# Tuning a minibinder against a phage structural protein

The target is a structural protein, or possibly one domain of it, from an unclassified member of the Caudoviricetes.

Target sequence: MALSYTTAIRNDMLALVATAVDVGPAASRLRIYGGVRPTIDGAPTTLLAELNMSDPSFDAPANGQMSANAISPETATPNSGTATWFRIVDGNGNTVVDGDVGLPGSGAELELGDVNILQNQEVRISSMTITEGNP

Starting minibinder, 69 residues: QYLFYASPSNFRFPPLNEENLYERLAFLLDLWRRLRENGELSEEVDRALRALFRFFEEELERFERERAA

This is the structural model for those sequences.
Amino acid sequence: MALSYTTAIRNDMLALVATAVDVGPAASRLRIYGGVRPTIDGAPTTLLAELNMSDPSFDAPANGQMSANAISPETATPNSGTATWFRIVDGNGNTVVDGDVGLPGSGAELELGDVNILQNQEVRISSMTITEGNP
Amino acid sequence: QYLFYASPSNFRFPPLNEENLYERLAFLLDLWRRLRENGELSEEVDRALRALFRFFEEELERFERERAA
Repeated sequence: MALSYTTAIRNDMLALVATAVDVGPAASRLRIYGGVRPTIDGAPTTLLAELNMSDPSFDAPANGQMSANAISPETATPNSGTATWFRIVDGNGNTVVDGDVGLPGSGAELELGDVNILQNQEVRISSMTITEGNP
Repeated sequence: QYLFYASPSNFRFPPLNEENLYERLAFLLDLWRRLRENGELSEEVDRALRALFRFFEEELERFERERAA
């Protein structure tokens, strides 16, 4: 059964996420990992890239959608591997959101043009949009 | 060596349904607790959270009525 809910509710859910990501004095971070995605409380696997987000991390939600402000590239990846999942942490390093990583068309929450990451490489995200599902 | 991973990324929360509604509520409650502990509960955030909790309460009650019918 699909739920119907208003654009205002969708925007409020996104704003809550964005507010949580912005907590703390340090930059919030997008961390890209390989291996098997853990349960929500599970220890992270091998870190492949870590990218600083802006503050504020996202533009204001509108129409059930919000877009990340500029994400600083990772300039020297710590490890090689195939990217399979990601974590967004707040300024204190606390997890806000986990999701799957995949190629375009995979249906993963974060779709990257290439998932094969080599150590000591530059990784950048040109744009990232978070959408609260359509009724 | 340099390797660019320039791509548009589109992160989507799944649409809410009966199966994932409790998980989404648990997520929101955890965020509310963290925001409260960190002093980030402005009047505007609190108002938004109250609206979200009312929405979820009504949807959970509707699902329980439909299941009992």

The site spans the target's N-terminal loop, a helical face running from I9 to A20, and strands that include S127 to E132, followed by a short tail. The binder pairs its own strand with that last target strand and lays two helices across the helical face.

All structures here are computed, as is every verdict on whether a change helps, hurts or leaves binding alone; nothing is measured. Each round alters the best design so far, called the incumbent.

## Round 1: E59Y/R62Q

In the binder's second helix, E59 grazes target L3, and R62 grazes target M1 and L3. The E59Y/R62Q variant shows essentially unchanged predicted binding, so the starting design stays.

Y59 rests against target L3, while Q62 finds no lasting partner. Helix contacts are both gained and lost elsewhere, and may cancel out.

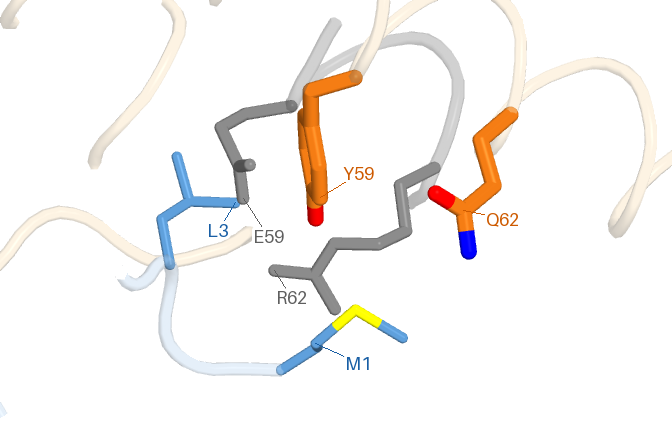
E59Y/R62Q beside target M1 and L3, with old side chains gray, new ones orange and target residues blue. In every panel, a dashed line is a polar contact in that particular model; the text follows the consensus of the predictions, so the two can differ.

## Round 2: F27T

F27, in the binder's first helix, leans on target V17. Relative to the incumbent, F27T is predicted to bind far worse and is dropped.

The variant cannot be placed reliably on the target, so there are no new contacts to read. Threonine is probably too small and polar to replace a ring covering a hydrophobic spot.

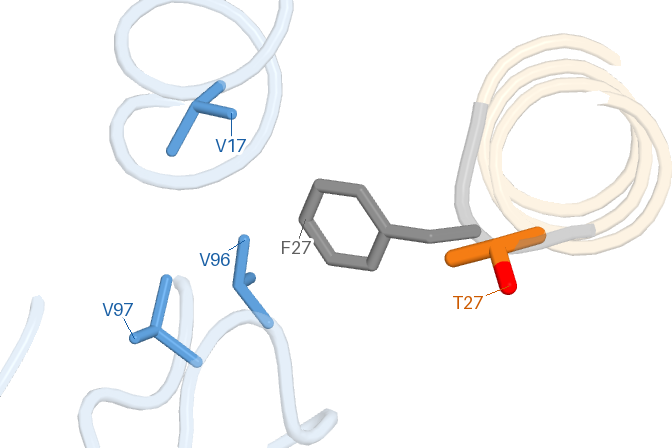
F27T with target V17, V96 and V97.

## Round 3: F11Y

On the binder's strand, F11 nestles against target F86, V97, E109 and I130, while its backbone pairs with target T129 and T131. No real effect on affinity is expected from F11Y, and the incumbent stands.

Tyrosine keeps these contacts and adds a hydrogen bond to the backbone of target D98. That bond may only repay the cost of taking the hydroxyl out of water.

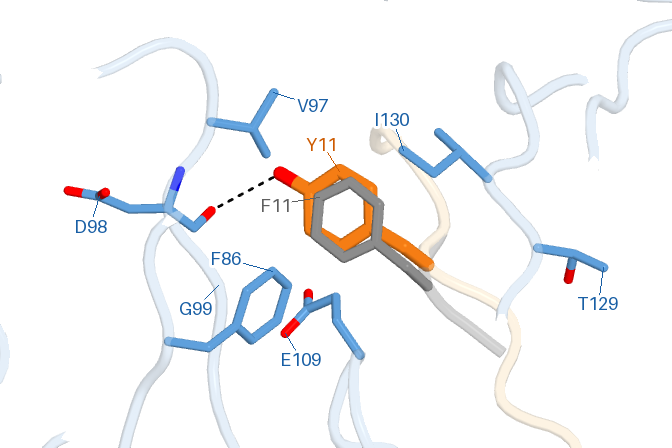
F11Y among target F86, V97, D98, E109 and I130.

## Round 4: L28Y/L52V

L28 in the binder's first helix touches target L16, and L52 in the second touches target I9, D12 and M13. Judged against the incumbent, the variant's predicted hold is much firmer. L28Y/L52V is carried forward.

Y28 spans target M13 and L16 and hydrogen-bonds to target E132. V52 gives up target I9 for L16. Binder R47 gains a salt bridge to target D12, although binder E44 brings a like charge near it. A larger side chain on one helix and a smaller one on the other may seat the pair better, but neither change can be credited alone.

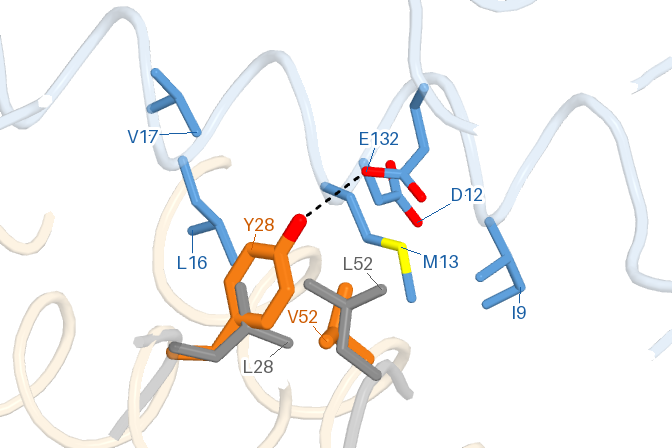
L28Y/L52V with target I9, D12, M13, L16 and E132.

## Round 5: P8L/S9G

In the binder's strand, P8 brushes target S127. S9 touches target L110, hydrogen-bonds to the backbone of target E111, and pairs with target S127 and T129. What follows from P8L/S9G is an enhancement of predicted binding, and this becomes the incumbent.

L8 makes only light contact, and G9 keeps the backbone pairing. Nearby, binder S7 now meets target L112 and pairs with target S126, though binder A6 and N10 each lose a hydrogen bond. The two changes may together let the strand settle more comfortably.

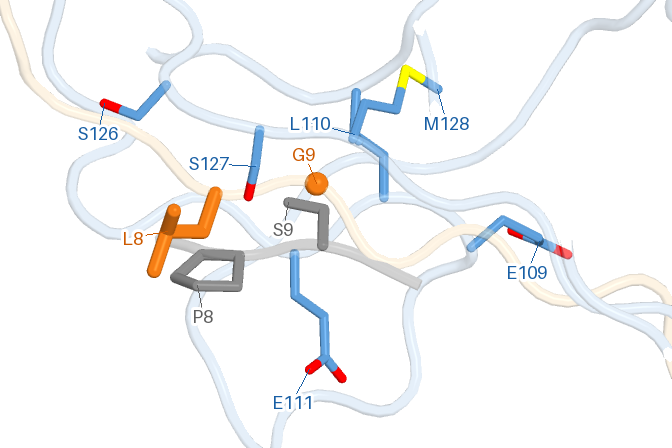
P8L/S9G near target L110, E111, S126 and S127.

## Round 6: R62Q

R62Q returns alone, at a binder position that only skims target L3. It yields a predicted equivalent of the incumbent and is not kept.

Q62 again has no steady partner, suggesting that this end of the helix contributes little.

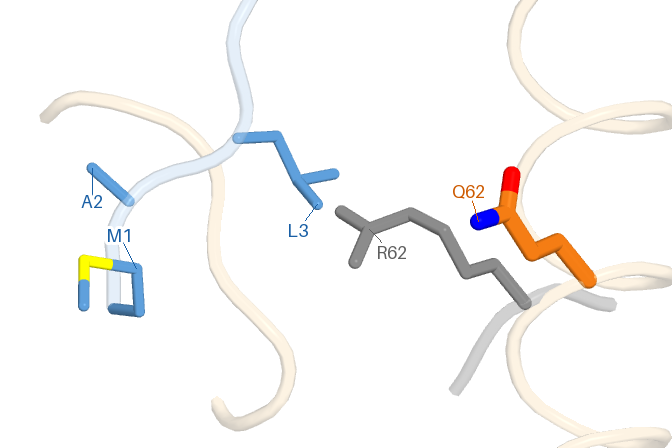
R62Q beside target M1, A2 and L3.

## Round 7: F11N

Binder F11 now lies against target F86, E109 and I130, with backbone bonds to target E109, T129 and T131. The F11N variant shows reduced binding in the prediction and is set aside.

Asparagine holds on to target E109 and T131 but loses F86, I130 and T129. The binder shifts, and its S7 and G9 lose their pairing with target S126 and S127. Since tyrosine is tolerated here, a large ring probably helps anchor the strand.

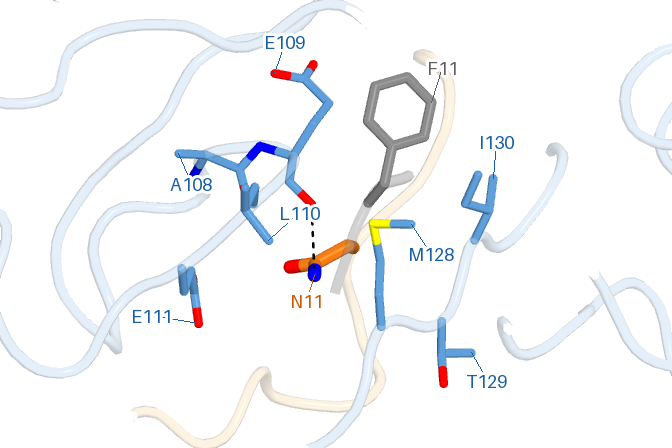
F11N with target E109, T129 and I130.

## Round 8: P15E

P15, in the loop after the binder's strand, sits against target G133 and N134. Relative to the incumbent, P15E is predicted to bind better, and it is adopted.

Glutamate keeps both contacts, forms a salt bridge with target R10, and hydrogen-bonds to target Y5 and the backbone of target N134. The likely advantage is a carboxylate that engages charged and polar groups as proline cannot.

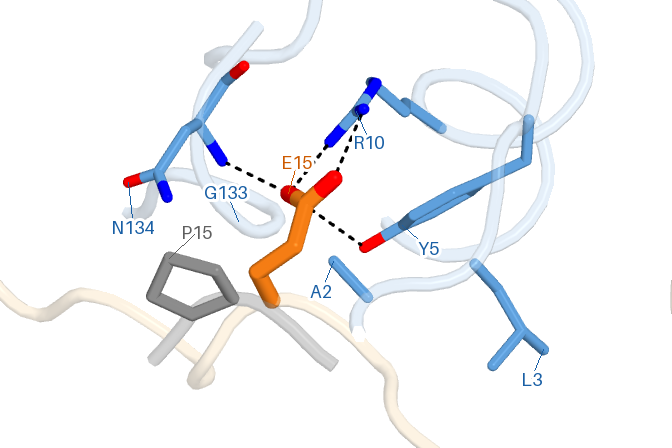
P15E among target Y5, R10, G133 and N134.

## Round 9: L8D/F13Y

Binder L8 pairs its backbone with target E111, while binder F13 rests on target V17, V97, I130 and E132. The expected effect of L8D/F13Y on affinity is negligible, so the incumbent remains.

D8 retains the pairing and adds a hydrogen bond to target S127. Y13 loses target V97 but keeps the other neighbours. Both changes may be tolerated, or a small gain may offset a small loss.

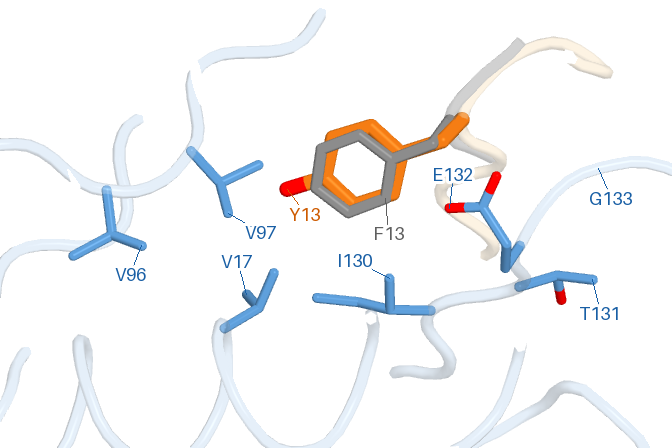
F13Y with target V17, V97, I130 and E132.

## Round 10: R12Y/E59F

R12 in the binder's strand lies along target T131 and G133 and hydrogen-bonds to the latter's backbone. Binder E59 touches target L3. With R12Y/E59F, the modelled hold is looser than the incumbent's, and the pair is discarded.

F59 still meets target L3. Y12 touches target T131 and P135 but loses the G133 bond, and binder E15 loses its hydrogen bond to target Y5. Disruption around the target's tail is a plausible cause, though E59F could contribute.

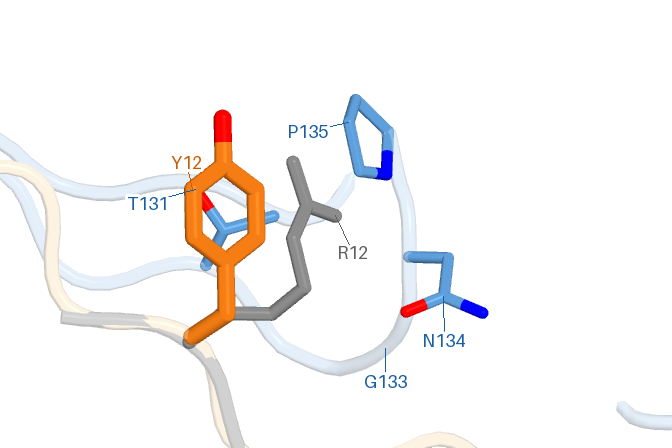
R12Y beside target T131, G133, N134 and P135.

## Round 11: G9S/F55M

Binder G9 pairs with target S127 and T129, and F55 in the binder's second helix covers target Y5, I9 and M13. G9S/F55M has no net effect on predicted binding and is not retained.

Serine adds contacts with target E109, L110 and M128. Methionine keeps the ring's partners and reaches target S4, while binder E15 and L16 lose some interactions. Glycine therefore seems not to be essential at position 9, although the second change clouds the comparison.

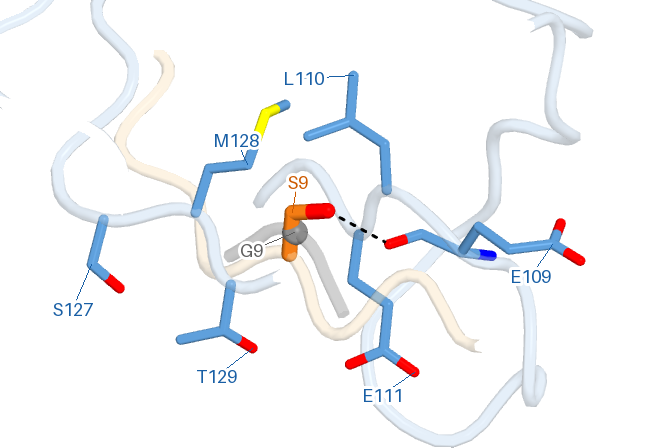
G9S with target E109, L110, S127, M128 and T129.

## Round 12: Y5L

The binder's own Y5, in its opening loop, makes glancing contact with target D114 and R124. Y5L is computed to give an equivalent binder, leaving the incumbent in place.

Leucine makes no sustained contact, and there was probably little to lose.

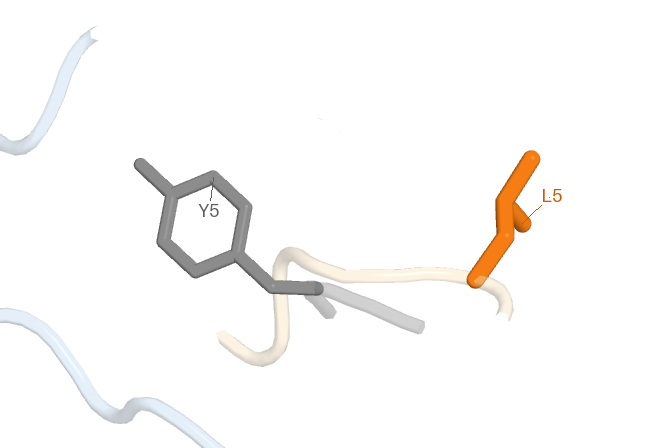
Y5L, with the old binder laid onto the new pose and no target residue close enough to draw.

## Round 13: Y5V/R12L

This round changes the lightly engaged binder Y5 along with R12, the partner of target T131 and G133. The Y5V/R12L variant shows reduced predicted binding and is rejected.

V5 has no stable contact. L12 loses arginine's partners and merely brushes target E109. Given the neutral Y5L result, R12L is the likelier cause, though it is not tested alone.

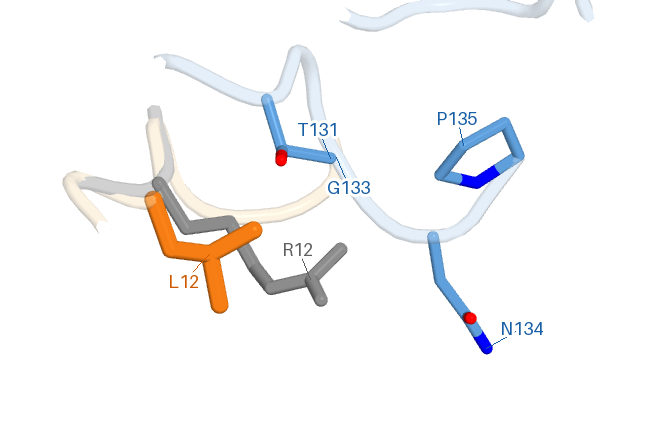
R12L with target T131, G133, N134 and P135.

## Round 14: R12Q

Here binder R12 changes by itself, again starting from its contacts with target T131 and G133. By prediction, R12Q probably binds about the same as the incumbent, which stays.

Glutamine preserves both contacts and the hydrogen bond to the target's G133 backbone, and adds one to target N134. This suggests that hydrogen bonding matters more here than positive charge.

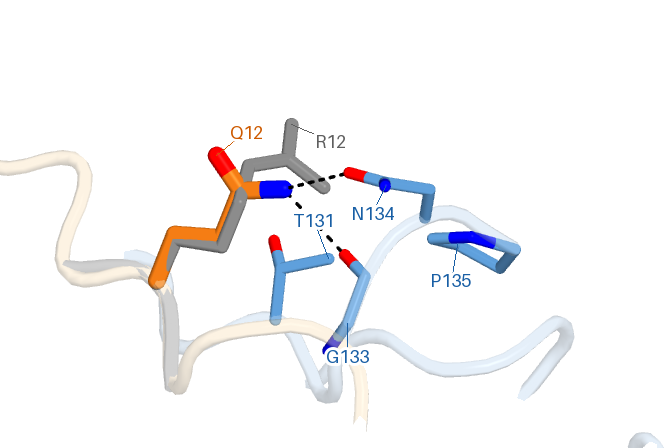
R12Q beside target T131, G133 and N134.

## Round 15: R12M/F13M

Binder R12 meets target T131 and G133, and its neighbour F13 fits against target V17, V97, I130 and E132. The predicted effect of R12M/F13M on affinity is strongly detrimental, and neither change is kept.

M12 touches only target T131. M13 keeps its backbone pairing and target E132 but loses the hydrophobic V17, V97 and I130. Losing both the ring's packing and arginine's hydrogen bond could explain the large drop, but their shares cannot be separated.

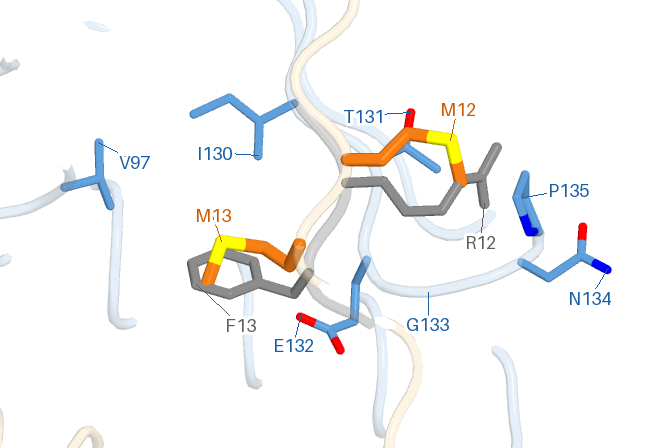
R12M/F13M with target V97, I130, T131, E132 and G133.

## Round 16: F27P

Proline replaces binder F27, the first-helix residue resting on target V17. Judged against the incumbent, the variant's computed hold is far looser, so F27 stays.

P27 makes no lasting contact, and binder F13 loses target V97 and its pairing with target G133. Proline may distort the helix, but threonine also fares badly, so the missing ring is the simplest shared explanation.

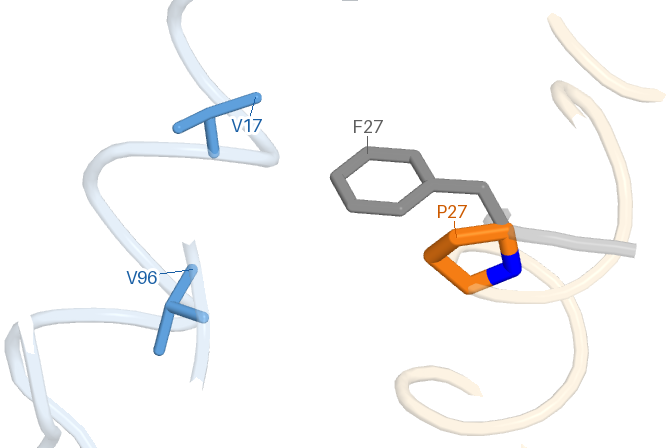
F27P near target V17 and V96.

## The final design: P8L/S9G/P15E/L28Y/L52V

The best design carries the changes from rounds 4, 5 and 8. It is predicted to bind far better than the start, with a confidently modelled interface.

Final sequence: QYLFYASLGNFRFPELNEENLYERLAFYLDLWRRLRENGELSEEVDRALRAVFRFFEEELERFERERAA

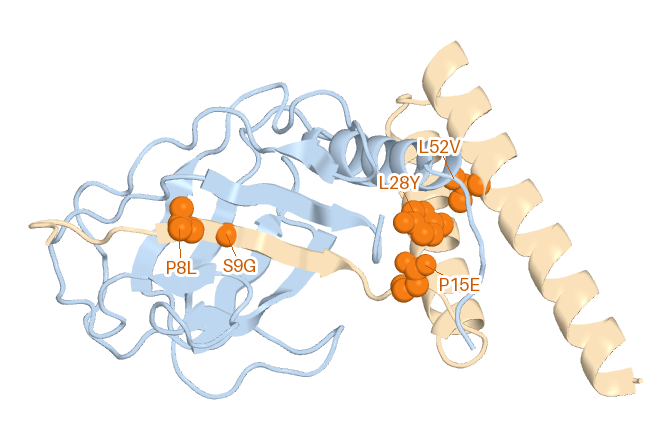
The final complex, with the target pale blue, the binder pale orange and side chains that differ from the start as orange spheres.

## What this target wants

The predictions favor a binder strand that pairs along target S126 to G133, with aromatic rings at binder positions 11 and 13 against the patch around target V97 and I130. Between them, position 12 suits arginine or glutamine, which can hydrogen-bond to the target's tail. Glutamate at binder position 15 complements target R10.

On the binder's helices, the predictions favor phenylalanine at 27 over target V17, and Y28 together with V52 over target M13 and L16. L8 and G9 help as a pair, though neither appears indispensable, and peripheral positions 5 and 62 tolerate the single changes tried.

Avoid trading the rings at binder positions 11 and 27 for small side chains. Be wary, too, of hydrophobic replacements at 12 and of losing the ring at 13, although that evidence comes from paired changes.